The target was a bacterial protein containing a DUF4382 domain, and the binder was an 89-residue miniprotein. All structures and binding outcomes described here were computed, and none was measured in an experiment.

Target sequence: MRVRPRGQNPLLLAPLLSFWLVACAGDPELRPDDVLRVELGLGDRDQVHRIVIMGGDRERASPLETVVNSGGYVEFVTADWLVHEIVFELDSLSADARAFLERTDQVASPPLLRRDSRYVVHFADGPPGRYPFVLEGNGAPGRGVVVLEAGP

Starting binder sequence: QKRPPNYIYTDSGFPTREERRMARELFRVLRKAYRKSGASSKPSSSESSEDDYYDFLIKEVEKLKKESPDDSDEAKVAEKFIKYLRERR

This is the structural model for those sequences.
């Protein structure tokens, strides 16, 4: 009489591994910090793309190009003690993108007067496209771009 | 409830649209004055270079404040600008 093992089914392990990886809360590097959570009421589902501003002979943005989904946030943050201003290039925008920034009063930052000063832009319902910006400060102007993509 | 669409966060202390506009105009004047002085635009880790930069800006804003009517919105924005430059940390 041959003895057969019973109840060995390796397929029972696969469902446990798959289900918990599906519940992503979003990219951890895009999560708002405690300041933005308190001041803006942001949570784990909000995406905040950071652009670091530095002065010198020329104003610089890092990164130069930032891709943002609809509803996302861009946080401009200063990394030095120089005073900086961010201005979107209205003449380089589509009419709809210009109207969005003007209606939401997001065309230009106030002067950012300190290291670690922040200016946050919300692309709630802005039209997809390119949003070039100029950095003004003591040196030559710098440039960068926000690329707003339609949501998933 | 959604936040208003024109929501803006900054720690510069210019909460109204008009205050932000006046602060930007003030900074444009300050940038021109600083460039005419021939000072370097490069950041330095020296605290004396930082202090000299802020002292220059404060002195220039004080001159522009004196040219504004007392108790005007322009004078109030200039005073706030000076306060923030002095409180840098």

The site spanned several strands and loops of the target, with hydrophobic residues such as V83, P110, P111 and L113 alongside the acidic E85 and D105. The binder approached it with an N-terminal loop and three helices. Each candidate was made from the best design so far, called the baseline, and compared with it.

## Candidate 1: Y34->F/S49->D

The binder's Y34, in helix 1, rested against target N138, while S49, in helix 2, had no consistent partner. With Y34->F/S49->D, the complex was predicted to be about as stable as before, and the baseline stood. F34 kept the N138 contact and D49 only grazed target W81, suggesting that the tyrosine hydroxyl contributed little.

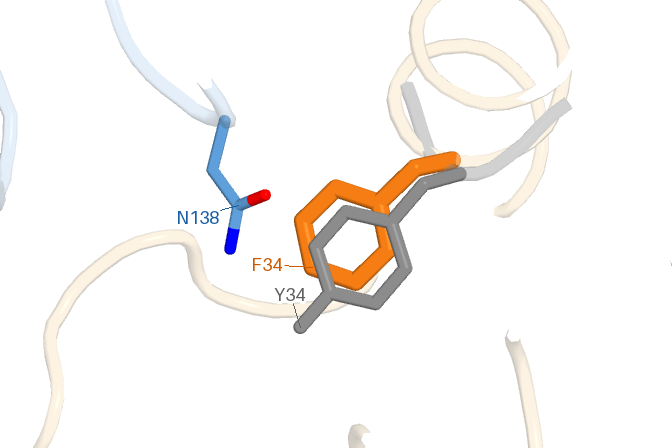
Y34->F beside target N138, with the old side chain in gray, the new one in orange and target residues in blue. Only one of the repeated predictions is pictured each time, with dashes for its possible hydrogen bonds; the description keeps to bonds found in a majority of the models.

## Candidate 2: F14->Y/E87->Q

Binder loop residue F14 lay against target L113, and E87, in helix 3, formed a salt bridge with target R114. Predicted engagement of the target waned, and the pair was dropped. The binder shifted, leaving Y14 without a steady partner and Q87 just brushing R114. A hydroxyl may have suited the hydrophobic L113 poorly, but the two mutations were not tested separately.

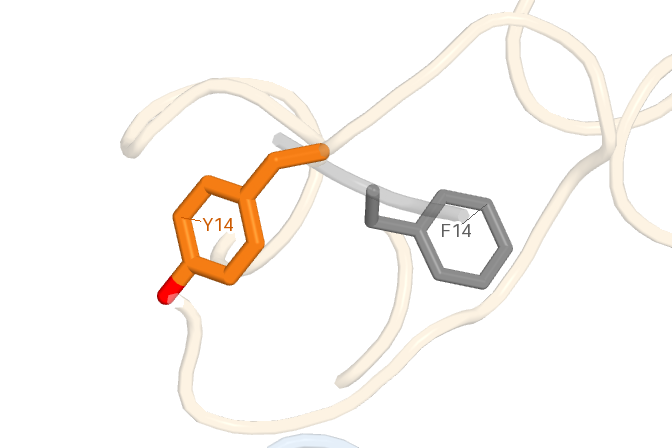
F14->Y, with the old binder laid onto the new pose and no target residue near enough to draw.

## Candidate 3: F27->E

The ring of binder F27, in helix 1, nestled among target V83, H84, E85, P111 and G137. On this prediction, F27->E made binding far weaker, and it was discarded. No reliable bound arrangement emerged. Glutamate probably failed both by removing a broad nonpolar surface and by bringing a negative charge close to E85.

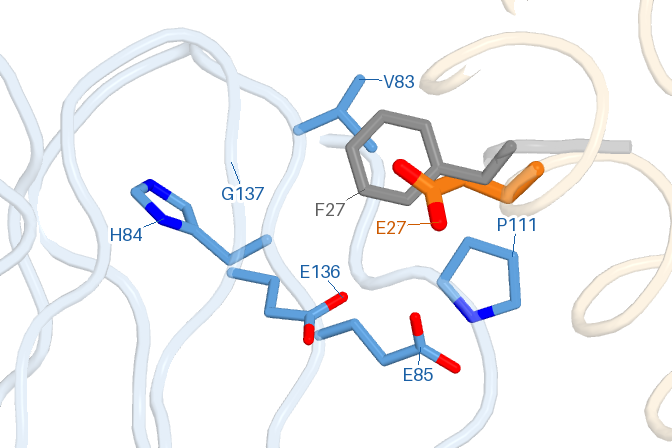
F27->E among target V83, H84, E85, P111, E136 and G137.

## Candidate 4: S12->G/E50->K

Binder loop residue S12 touched target P110, and E50, in helix 2, leaned on target W81. Together, the mutations gave a predicted affinity that was roughly conserved, so the baseline stayed. G12 lost its contact, as did the binder's Y84 with R114, and Y53 gave up a hydrogen bond to N138. K50 still met W81 despite the reversed charge, suggesting that this contact relied on the side chain's carbon atoms.

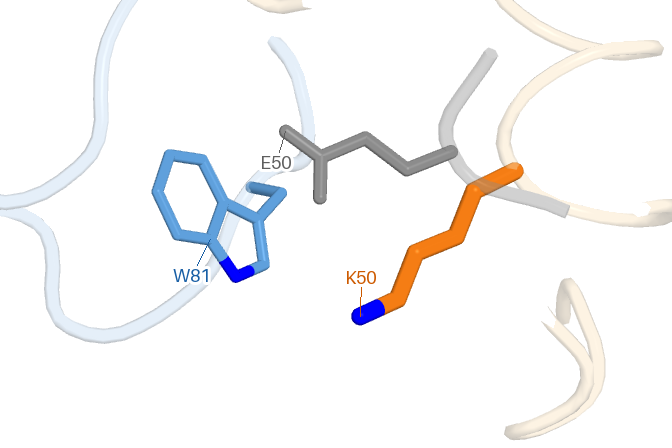
E50->K beside target W81.

## Candidate 5: F14->V/S41->M

Binder F14 contacted target L113, while S41, in the loop after helix 1, skimmed target G56, D57, N138 and G139. After F14->V/S41->M, the modelled binder held on far more loosely than the baseline, which was retained. Its position on the target became uncertain. Valine may have been too short to replace the ring, although methionine could also have been responsible.

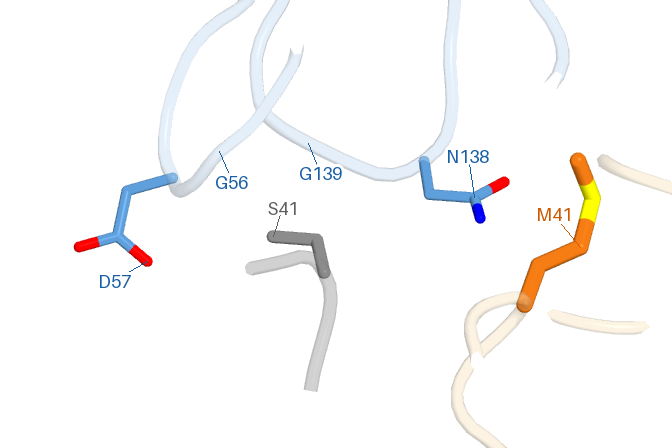
S41->M near target G56, D57, N138 and G139, with the variant laid onto the earlier design's pose.

## Candidate 6: R31->W/R35->H

In binder helix 1, R31 formed a salt bridge with target E85 and touched E136 and G137, while R35 hydrogen-bonded to the backbone of G137 and G139. The mutated complex was predicted to be much less stable and was set aside. It had no dependable binding mode. Two long, flexible cations had become largely neutral rings, plausibly a poor match for carboxylates and backbone carbonyls, but neither mutation could be singled out.

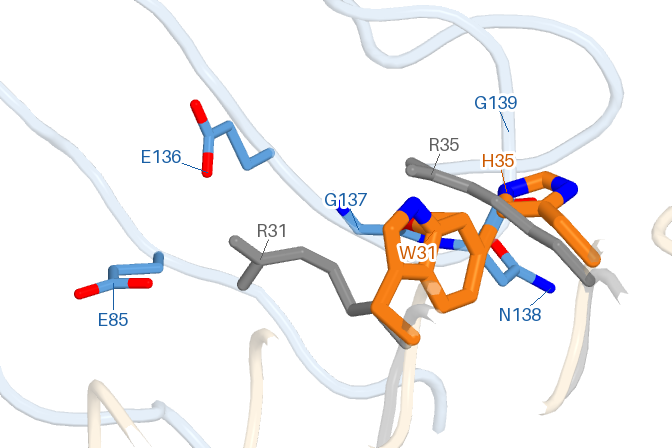
R31->W/R35->H near target E85 and E136 through G139.

## Candidate 7: T10->Y

Binder loop residue T10 touched target P110 and hydrogen-bonded to the backbone of R118. Engagement by the T10->Y variant persisted essentially unchanged in the prediction, and threonine was kept. Y10 retained P110 and reached target Y119 but lost the hydrogen bond, so the added packing may have offset the missing polar contact.

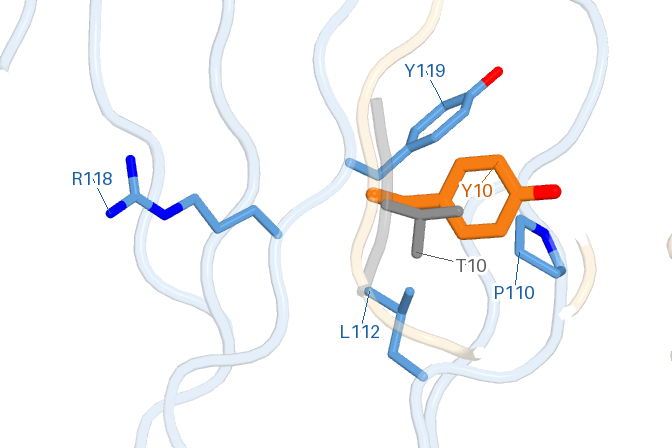
T10->Y among target P110, L112, R118 and Y119.

## Candidate 8: R24->T

Binder R24, in helix 1, lay along target A108 and S109 and formed a salt bridge with E85. The calculation indicated that R24->T would make binding far weaker, and it was not adopted. The binder could not be placed with confidence. Short, neutral threonine presumably supplied neither the reach nor the charge to pair with E85.

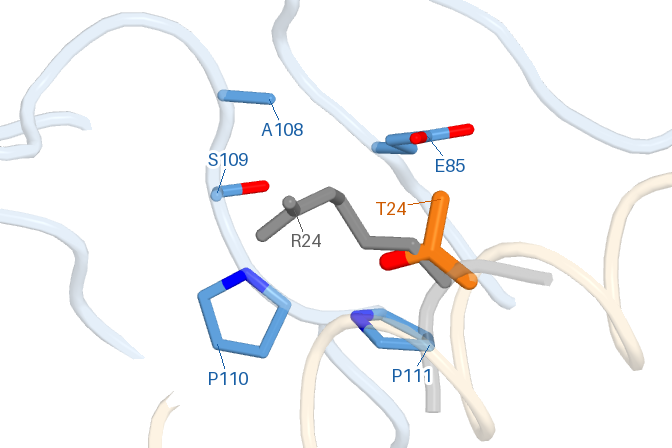
R24->T near target E85 and A108 through P111.

## Candidate 9: S12->L/R17->N

Binder S12 adjoined target P110, and R17, in helix 1, made a salt bridge with target D105. With both replaced, predicted affinity was severely compromised, leaving the baseline in place. No convincing complex was modelled. Asparagine could not preserve the charge pair, and leucine may have crowded a spot where glycine had been tolerated. Either could explain the loss.

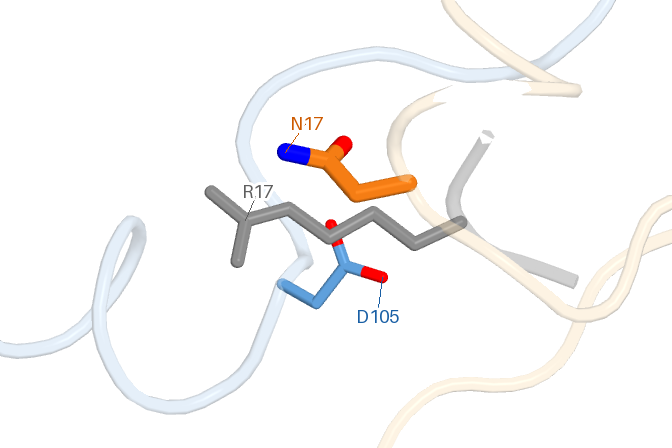
R17->N beside target D105.

## Candidate 10: R3->K/R24->K

Binder R3, near the N-terminus, had no lasting target contact, whereas R24 engaged E85, A108 and S109. The double lysine variant was expected to hold the target far more loosely than the baseline and was abandoned. Its placement was unresolved even though both charges remained. This hinted that position 24 needed arginine's flat guanidinium group, which offers more hydrogen-bond donors, though an effect of R3->K could not be excluded.

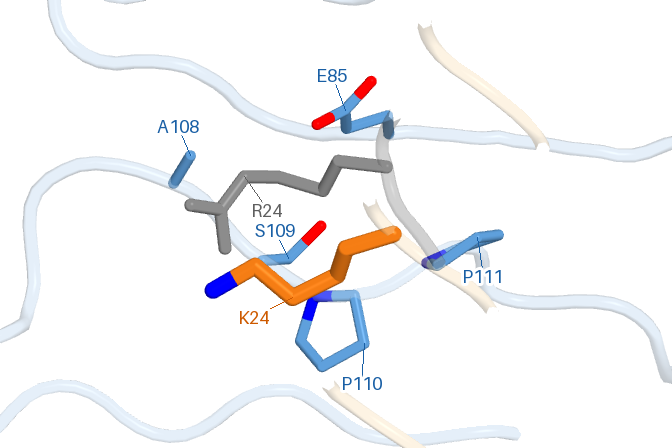
R24->K near target E85 and A108 through P111.

## Candidate 11: R24->Y

Tyrosine next replaced binder R24, the partner of target E85, A108 and S109. The resulting complex was computed to be far less stable, and arginine stayed. Again, no trustworthy pose was found. Bulk and a hydroxyl apparently could not substitute for guanidinium, consistent with the threonine and lysine candidates.

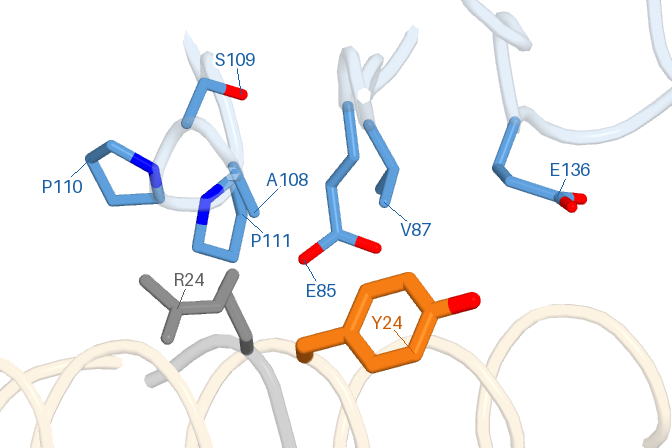
R24->Y near target E85, V87, A108 through P111 and E136.

## Candidate 12: R35->K/E87->P

Binder R35 bonded to the backbone of target G137 and G139, and E87 paired with target R114. Modelled engagement remained about level, so neither mutation was carried forward. K35 only brushed N138, P87 scarcely met R114, and binder R31 lost its salt bridge with E85. New hydrogen bonds, from binder R24 to the S109 backbone and from the backbone of binder L85 and R86 to R114, may have compensated.

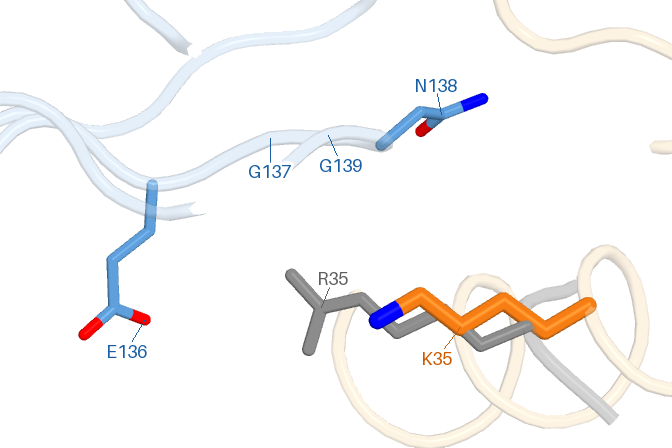
R35->K near target E136 through G139.

## Candidate 13: Y34->F

Binder Y34, which rested on target N138, was now mutated alone. On this prediction, Y34->F made binding no different, and the baseline was unchanged. F34 preserved the contact, supporting the inference that the ring sufficed without its hydroxyl.

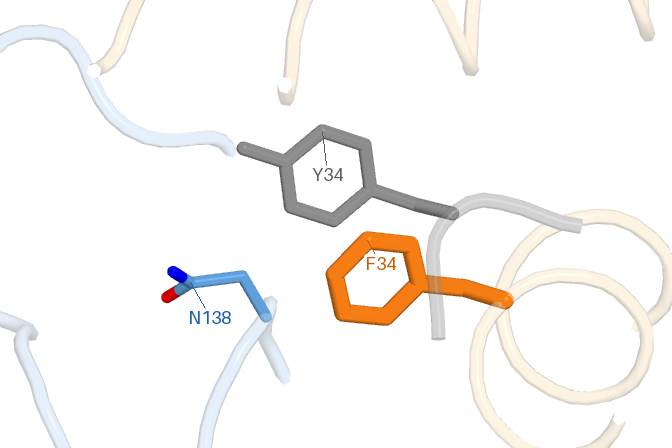
Y34->F beside target N138.

## Candidate 14: P5->S

P5, in the binder's N-terminal loop, made only glancing contact with target T104. P5->S gave an improved predicted affinity and became the new baseline. S5 lightly touched T104 and A124, while the binder's P43, far along the chain, gained contact with target W81. These small changes did not clearly explain the gain, though removing proline may have let the loop relax.

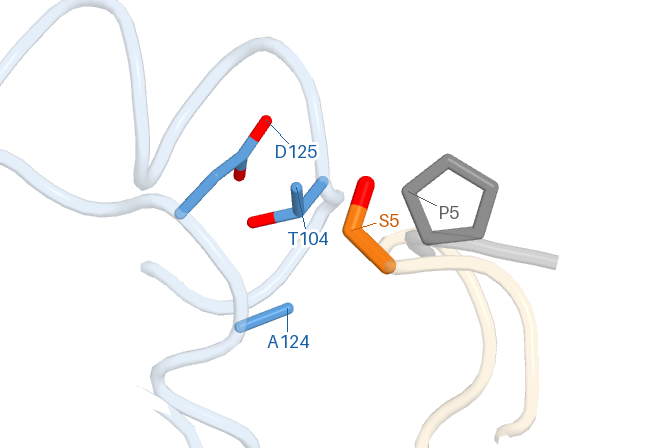
P5->S near target T104, A124 and D125.

## Candidate 15: S41->I/Y54->L

In the baseline carrying S5, binder S41 made a backbone hydrogen bond to target N138. Y54, in helix 2, lay against target W81 and hydrogen-bonded to its backbone. After S41->I/Y54->L, the binder was predicted to hold on more tightly than the baseline, and both mutations were kept.

I41 settled against W81, while L54 had no steady target contact. Binder P43 gained contact with D80, and both P43 and R88 formed hydrogen bonds with W81, although the K42 contact with target D57 and the Y84 contact with R114 were lost. The gain plausibly came from repacking around the tryptophan, but could not be assigned to either mutation alone.

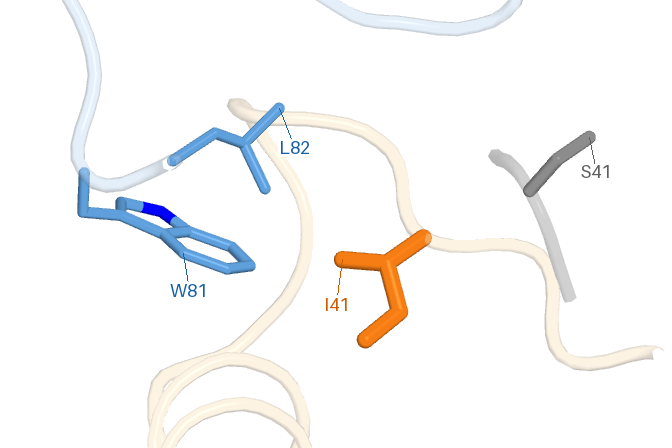
S41->I near target W81 and L82, with the old binder laid onto the new pose.

## The resulting design

The best design overall carried P5->S/S41->I/Y54->L. It was predicted to bind better than the starting binder, with a confidently modelled interface.

Final binder sequence: QKRPSNYIYTDSGFPTREERRMARELFRVLRKAYRKSGASIKPSSSESSEDDYLDFLIKEVEKLKKESPDDSDEAKVAEKFIKYLRERR

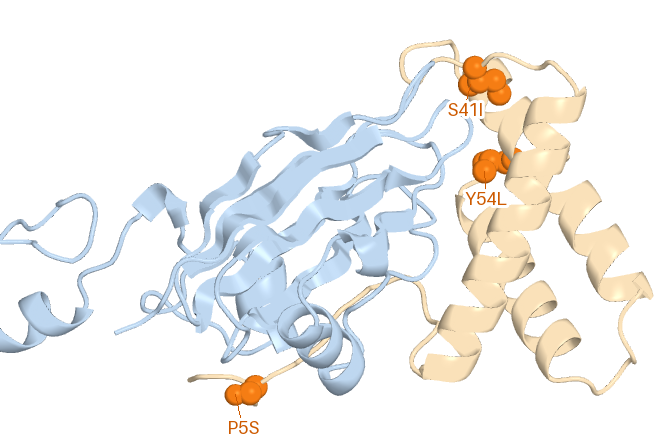
The whole final complex, with the target in pale blue, the binder in pale orange and side chains that differ from the start as orange spheres.

## What the target wanted

The predictions most clearly favored two residues in binder helix 1: phenylalanine at 27, against target V83 and P111, and arginine at 24, paired with target E85. Evidence from double mutations also supported keeping F14 by L113, R17 by D105, and R31 and R35 along the target stretch from E136 to G139. Binder Y9, R20, Y53 and F81 contributed further contacts but were never varied.

At the edges, the predictions favored serine at 5 and isoleucine at 41, beside target W81, together with leucine at 54. They tolerated tyrosine at 10, phenylalanine at 34 and, within pairs, glycine at 12, lysine at 35 or 50 and proline at 87. They argued against an acid at 27, against threonine, tyrosine and probably lysine at 24, and against replacing R31 and R35 together with rings.